Side-chain swaps in a minibinder for an archaeal divalent cation tolerance protein

Target, a periplasmic divalent cation tolerance protein or one domain of it: MIIVYTTCSSRKEAEKISMSLLRKKLAGCCNVFPVASAYLWKGKIEKAKEHSIIIKTSGKNFSAVEREIKRLNSYKIPCIEGWDVAHAEHNYASWFDRELKGAGKGREATGNRWKK

Starting binder, 80 residues: MTARERLMALGIRLFFEVKAEERAKGGTPDGHDVRHALKEKLRREAPEASADEIDDVIAEAMIGLVDPDELARRYARLLQ

Predicted starting complex, target first:
């Protein structure tokens, strides 16, 4: 399991991206929240009120998630960052893996990449 | 109308102006460019508004990059 992080220009944009990823099974979960951003822009500190998405997905999906975010995000160069989930509760990790692979088999599949 | 409502109405009108201006340059408007241009217009046309009030108005107006009809419907009374 990995987390992909991105920022959006509005709540509506973040919701649109999140729903697209979930419908395409490119993510198992998306958490959307407002953020107060400060960033360097043309040599100055700029501020913005944005929305962030925490996207929980598999490492195999990173490139597809990146492409979908770029397609829908209003920023020409959106922030898109991924990091590994080092630890996850076992039952959550197993459920999550089943959801991303389609319909569950009624039996827990032991996914070894999330147990570490 | 309250001062906050006047600022919101102004911000939404300026948002659609900026969106049209950016679209006229070709391609899909970049959200960073729209935000910056809108902020510059609001600073000029509402010098009495605080930076935080302006940023609040911009954050709401930016919905119009995804769903301009929802933005217009939500604030229809202010735009009369």
């Amino acid at each position: 399991m990995i987390i992909v992080y991105t920022t959006c220009s509005s709540r509506k944009e973040a919701e649109k991206i999140s729903m697209s990823l979930l419908r395409k099974k490119l993510a198992g979960c998306c958490n959307v929240f407002p953020v107060a951003s400060a960033y360097l822009w043309k040599g100055k500190i700029e501020k913005a009120k944005e929305h962030s998405i925490i996207i929980k997905t598999s490492g195999k999906n990173f490139s597809a998630v990146e492409r979908e975010i770029k397609r829908l995000n209003s920023y020409k160069i959106p922030c898109i960052e991924g990091w590994d989930v080092a630890h996850a509760e076992h039952n959550y990790a197993s459920w999550f893996d089943r959801e991303l692979k389609g319909a569950g088999k009624g039996r827990e599949a032991t996914g070894n990449r999330w147990k570490k | 109308m309250t001062a906050r409502e006047r600022l919101m109405a102004l911000g939404i009108r300026l948002f659609f102006e900026v969106k049209a201006e950016e679209r006229a340059k070709g391609g899909t408007p970049d959200g960073h460019d729209v935000r910056h241009a809108l902020k510059e217009k609001l600073r000029r046309e509402a010098p009495e508004a605080s930076a935080d009030e302006i940023d609040d108005v911009i954050a709401e107006a930016m919905i119009g990059l995804v769903d301009p009809d929802e933005l217009a419907r939500r604030y229809a009374r202010l735009l009369q």

The site was rich in lysines. The binder's second helix and the loop before it lay against target Trp41, Lys47, Ala48 and the Ser74–Lys76 loop. Its third and fourth helices faced target strand residue Lys49, loop residue Ser9, and Arg11–Glu13 on a helix. All structures and binding effects described here were computed, and none were measured. Every swap was made in the binder, on the best design so far, and judged against that design.

Round 1 tried Asp56Gln + Ala59Asn in the third helix. Asp56 had formed a salt bridge with target Lys49, which Ala59 only grazed. Predicted binding was reduced, and the starting design stayed. The variant could not be placed reliably on the target, so its contacts were unknown. Removing the negative charge beside Lys49 was a plausible cause, though Asn59 may have contributed.

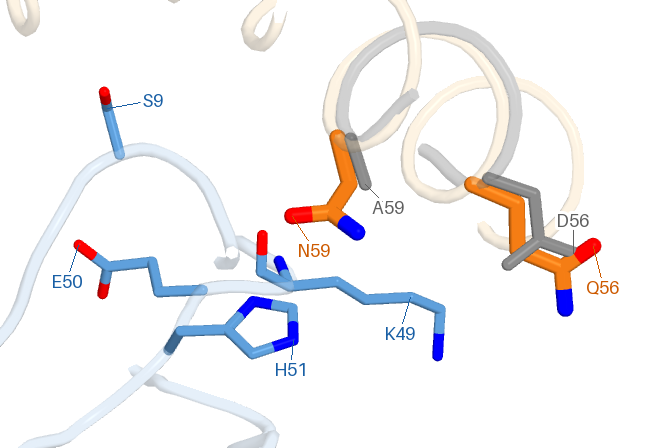
Asp56Gln + Ala59Asn near target Ser9, Lys49, Glu50 and His51, with old side chains in gray, new ones in orange and target residues in blue. These views use one predicted model apiece and draw its polar contacts as dashes; the discussion ignores those that don't recur across predictions.

Round 2 made Gly31Tyr + Arg35Met in the second helix. Gly31 had shared a backbone hydrogen bond with target Ser74, while Arg35 lay against target Ala48 and Tyr75 and hydrogen-bonded to the latter. The calculation strongly disfavored the pair, which was dropped. No dependable bound structure emerged. Tyrosine may have been too bulky where the backbones met, and methionine lacked arginine's hydrogen-bond donors.

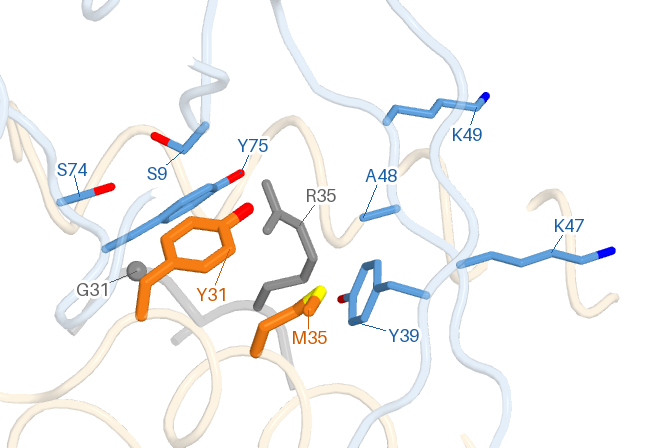
Gly31Tyr + Arg35Met with target Tyr39, Ala48, Ser74 and Tyr75.

Asp56Pro + Ile63Phe, in round 3, replaced the partner of target Lys49 and an isoleucine resting against target Lys12. This variant ranked far lower and was discarded. Its position on the target was uncertain. Proline removed the charge and probably disturbed the third helix, but the larger ring at 63 could also have been responsible.

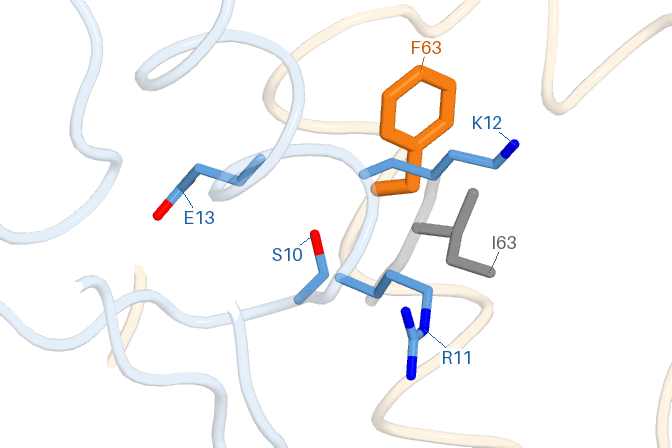
Ile63Phe beside target Ser10, Arg11, Lys12 and Glu13.

Round 4 tested Gly31Ala alone, at the residue whose backbone bonded to target Ser74. The swap was predicted to be beneficial and was carried forward. Ala31 kept that bond and added close contact with target Ser74 and Tyr75. Its methyl group probably filled a small gap, and alanine also suits a helix better than glycine does.

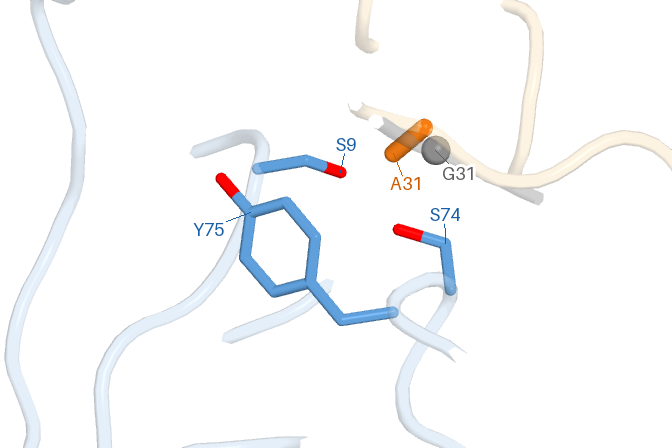
Gly31Ala with target Ser9, Ser74 and Tyr75.

In round 5 the swaps were Arg35His + Asp55Tyr. Arg35 had been hydrogen-bonding to target Tyr39 and Tyr75, and Asp55 lay against target Lys49. The pair was expected to reduce affinity and was not kept. His35 bonded instead to target Glu46 and the Lys47 backbone, while Tyr55 touched target Lys47 and Lys49. Binder Lys39 traded its bond to that backbone for a salt bridge with target Glu46. The new contacts may not have repaid those lost, though neither swap was tested separately.

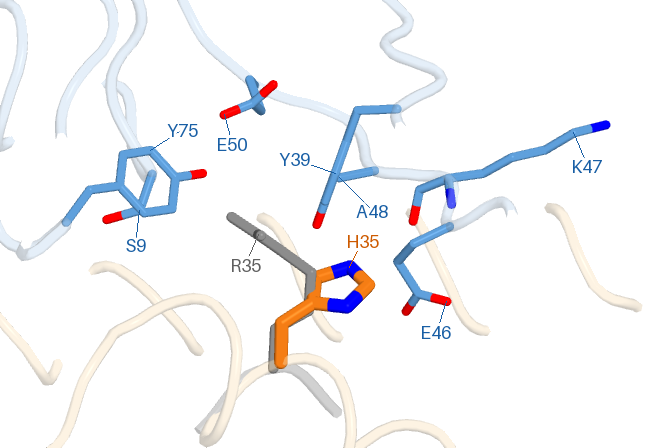
Arg35His among target Tyr39, Glu46, Lys47, Ala48 and Tyr75.

Round 6 combined Ala31Gly + His32Arg. Ala31 had touched target Ser74 and Tyr75, and His32 sat among target Tyr39, Trp41 and Tyr75. Predicted binding was essentially unchanged, so the best design so far stood. Gly31 retained only the backbone bond. Arg32 lay against target Trp41 and Tyr75 and bonded to the target Ile77 backbone, while binder Arg35 gained a salt bridge with target Glu50. Given round 4, a gain from arginine may have offset the loss of the methyl group.

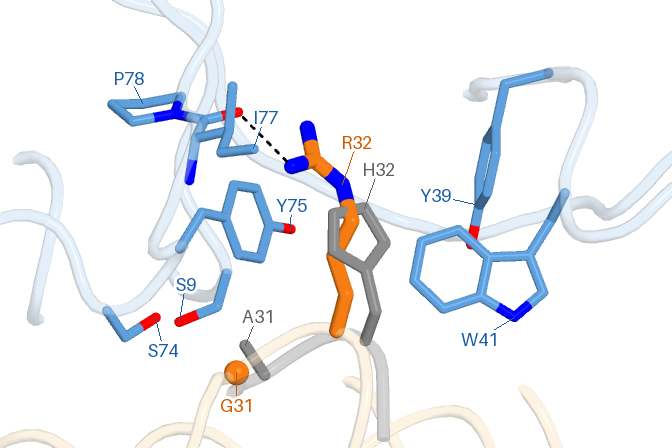
Ala31Gly + His32Arg with target Tyr39, Trp41, Ser74, Tyr75 and Ile77.

Glu60Phe + Asp67Asn followed in round 7. Glu60 had made a salt bridge with target Arg11, and loop residue Asp67 touched target Lys12. The combination was predicted to be deleterious and was left behind. Neither new residue held a lasting contact, and binder Glu70 also came away from target Lys12. Removing two acids probably weakened the attraction to this positive patch.

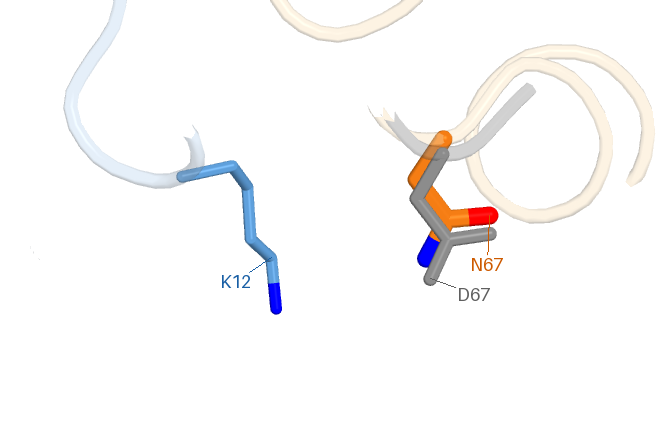
Asp67Asn and target Lys12.

Round 8 introduced His32Phe + Met62Asp, where the histidine had met target Tyr39, Trp41 and Tyr75 and the methionine had rested on target Ser9. The variant ranked lower and was set aside. Both new residues kept the same partners. Elsewhere, binder Arg35 and His36 gained bonds to target Glu50 and Tyr39 respectively, but binder Glu60 and Glu70 lost touch with target Arg11 and Lys12. A short, charged side chain at 62 may have unsettled that end of the interface, although Phe32 could not be ruled out.

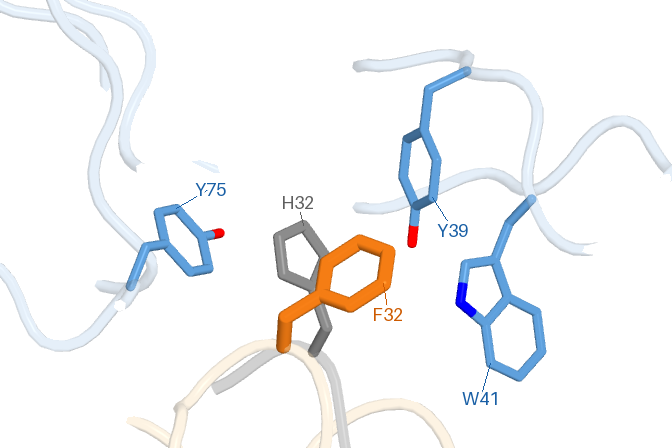
His32Phe with target Tyr39, Trp41 and Tyr75.

Round 9 paired His32Arg + Ala72Arg. His32 had occupied the target's aromatic cluster, whereas Ala72, in the fourth helix, had no regular target partner. The calculation favored this design, and both swaps were carried forward. Arg32 lay against target Trp41 and Tyr75, and Arg72 stayed clear of the target. Arginine's flat, positive tip suits aromatic rings, making position 32 the likelier source of the gain. That fitted round 6, but an indirect effect of Arg72 remained possible.

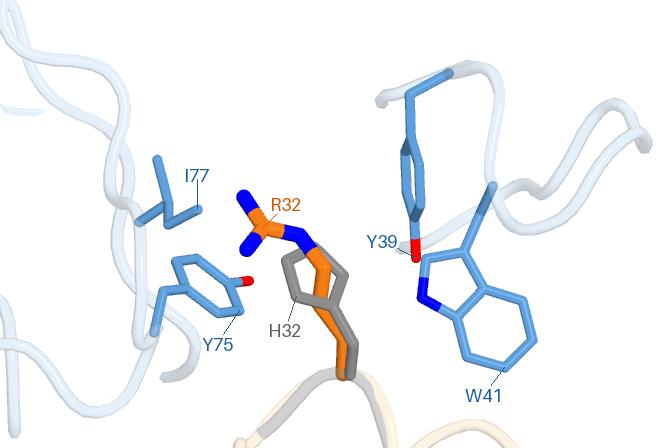
His32Arg with target Tyr39, Trp41, Tyr75 and Ile77.

Asp67Val, in round 10, changed a loop residue that now only brushed target Lys12. It was predicted to be neutral and was not adopted. Val67 made fuller contact with that lysine, while binder Met62 and Glu70 lost contact with target Ser9 and Lys12 respectively. These shifts may have cancelled, and the charge at 67 appeared dispensable in this design.

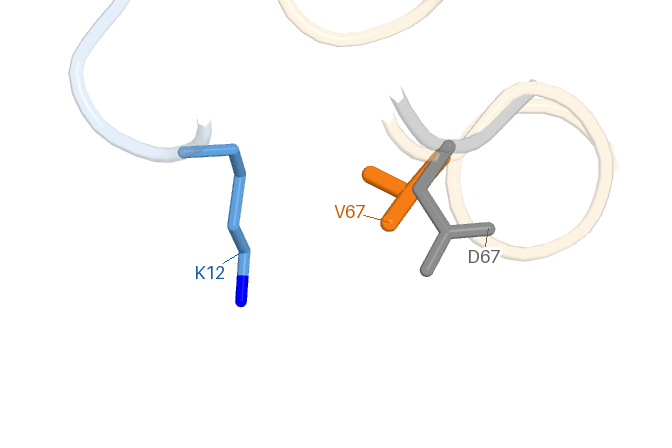
Asp67Val and target Lys12.

Round 11 brought Asp55Leu + Ile63Asn to the third helix, at residues that had leaned on target Lys49 and Lys12 respectively. The pair was expected to enhance affinity and became the best design so far. Leu55 touched both target Lys47 and Lys49, whose long carbon chains suit a hydrophobic neighbor. Asn63 stayed against target Lys12 and added hydrogen bonds to the backbone of target Arg11 and Lys12. Binder Lys39 gained a salt bridge with target Glu46, while binder Glu60 lost its bridge to target Arg11. Either swap, or both, could have produced the gain.

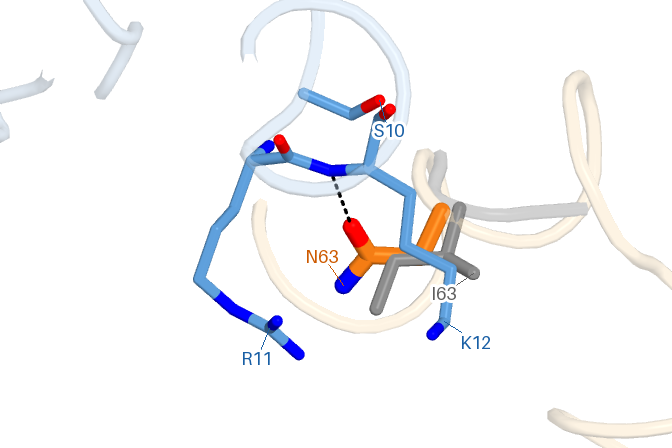
Ile63Asn beside target Ser10, Arg11 and Lys12.

Round 12 tested Arg35Tyr + Arg74Glu. Arg35 had bonded to target Tyr39, Tyr75 and Glu50, and Arg74 sat near the like charges of target Arg11 and Lys12. The variant ranked about level and was not taken up. Tyr35 touched target Ala48 and bonded to the target Lys49 backbone, while Glu74 found no stable partner. Binder Arg32 took over the bridge to target Glu50, and binder His36 bonded to target Tyr39. These substitute bonds, or relief of repulsion, may have made up for losing Arg35.

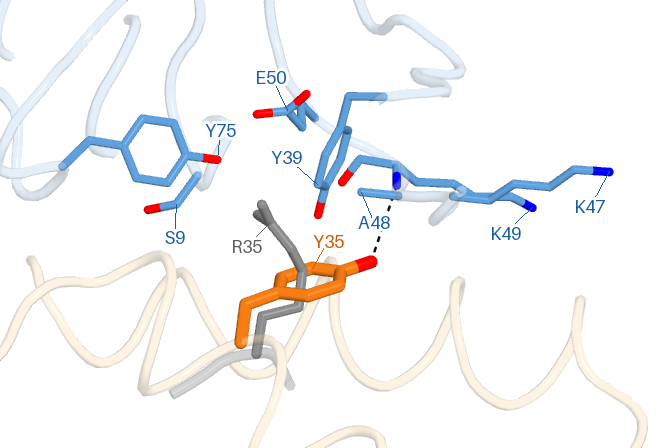
Arg35Tyr among target Tyr39, Ala48, Lys49, Glu50 and Tyr75.

In round 13, Arg74Lys alone altered the positive residue facing target Arg11 and Lys12. Predicted binding was about the same, and arginine stayed. Lys74 was still close to target Arg11, so any repulsion probably persisted.

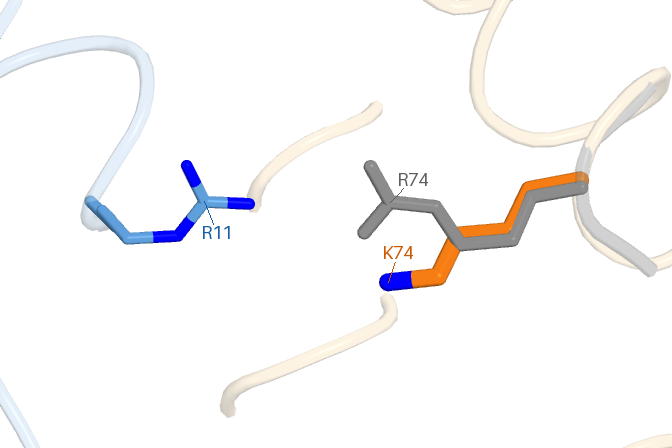
Arg74Lys and target Arg11.

Round 14 made Asp30Ala + Glu70Lys. Asp30 had rested against target Lys76 and hydrogen-bonded to its backbone, while Glu70 was only marginally in contact with target Lys12. The pair was predicted to be strongly deleterious and was rejected. Ala30 merely skimmed target Ser74, Lys70 placed a positive charge against target Lys12, and binder Met62 left target Ser9. The lost anchor and the new repulsion were both plausible causes.

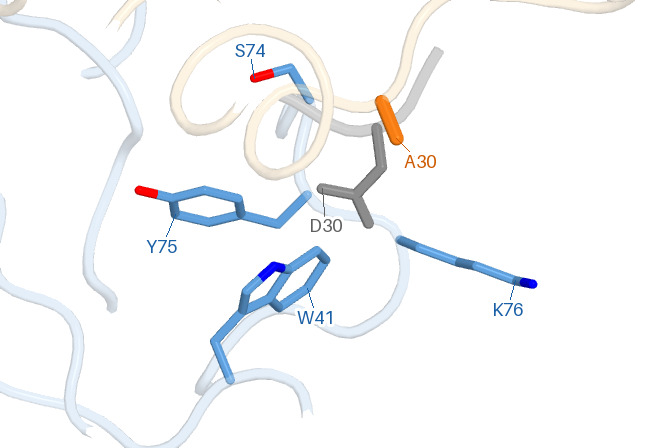
Asp30Ala with target Trp41, Ser74, Tyr75 and Lys76.

Arg32Asn + Met62Ile, in round 15, changed the residues lying against target Trp41 and Tyr75 and against target Ser9. Predicted binding was greatly reduced, and neither swap was kept. Asn32 still touched both rings, and Ile62 reached target Ser10 as well as Ser9. Binder His36 gained contacts with target Tyr39 and Glu46, while binder Arg35 lost its bond to target Tyr39. The contacts did not explain so large a drop, though losing a cation beside the rings or adding a branched residue at 62 might have mattered.

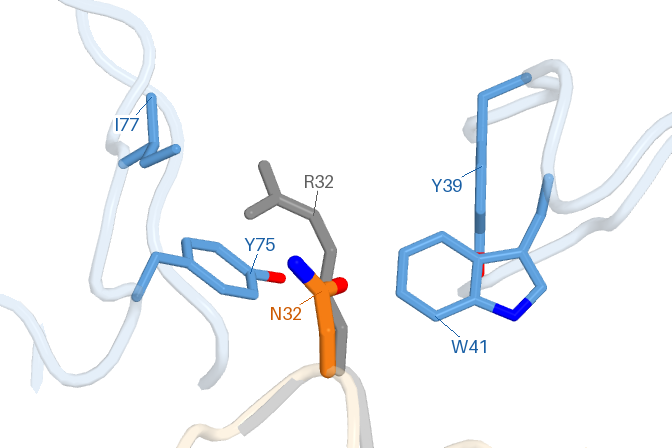
Arg32Asn with target Tyr39, Trp41, Tyr75 and Ile77.

Round 16 tried Ala31Gly + Asn63Gln. Ala31 had nestled against target Ser74 and Tyr75, and Asn63 bonded to the backbone of target Arg11 and Lys12. The calculation disfavored the pair, and it was dropped. Gly31 lost the methyl contacts. Gln63 kept the bond to target Lys12, touched target Ser10 and bonded to the target Arg11 side chain instead of its backbone. Binder Asp30 lost its bond to target Lys76, and binder Met62 left target Ser9. Round 4 suggested that glycine alone could account for the decline, leaving glutamine's effect uncertain.

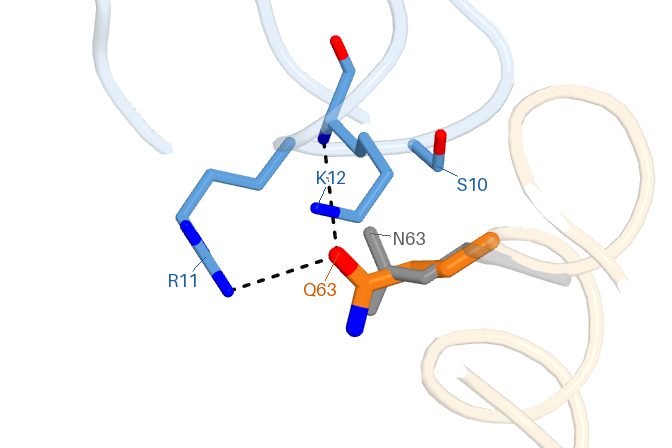
Asn63Gln beside target Ser10, Arg11 and Lys12.

The best design overall came from round 11 and carried Gly31Ala + His32Arg + Asp55Leu + Ile63Asn + Ala72Arg. It ranked far higher than the start, with a confidently predicted interface.

Final binder: MTARERLMALGIRLFFEVKAEERAKGGTPDARDVRHALKEKLRREAPEASADEILDVIAEAMNGLVDPDELRRRYARLLQ

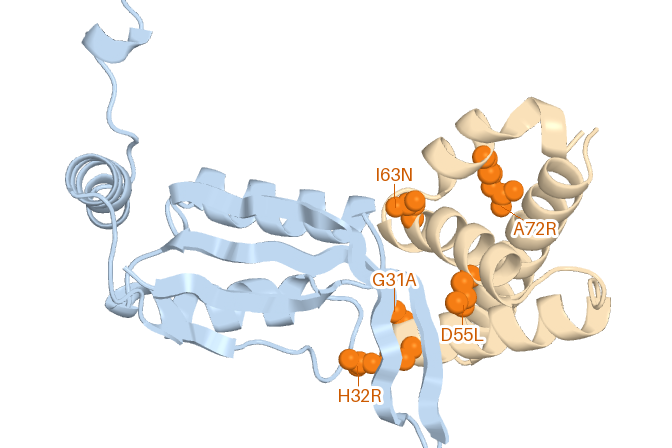
The whole final complex, with the target in pale blue, the binder in pale orange and side chains that differ from the start as orange spheres.

Around the target's Ser74–Lys76 loop and aromatic cluster, the predictions favored a small side chain, alanine, at binder position 31, the only gain traced to a single swap. Less directly, they favored a hydrogen-bond acceptor such as Asp30 and a long cation such as Arg32. Arg35 linked target Tyr39, Tyr75 and Glu50, although a variant with tyrosine there held level. Along the target strand, the favored arrangement put acids at 52 and 56 and hydrophobic Leu55 against target Lys49, with binder Asp33 and Lys39 pairing with target Lys42 and Glu46. At target Ser9–Glu13, it used Met62 and Val66 for nonpolar contact and a short amide, Asn63, to bond to the backbone. Positions 67 and 74 appeared tolerant.

The predictions argued against bulk at 31, proline or loss of charge at 56, removing Asp30, shortening Arg32, replacing Met62, stripping several acids from beside target Arg11 and Lys12, and placing lysine at 70. Each of these warnings rested on paired swaps, so the individual penalties remained inferences.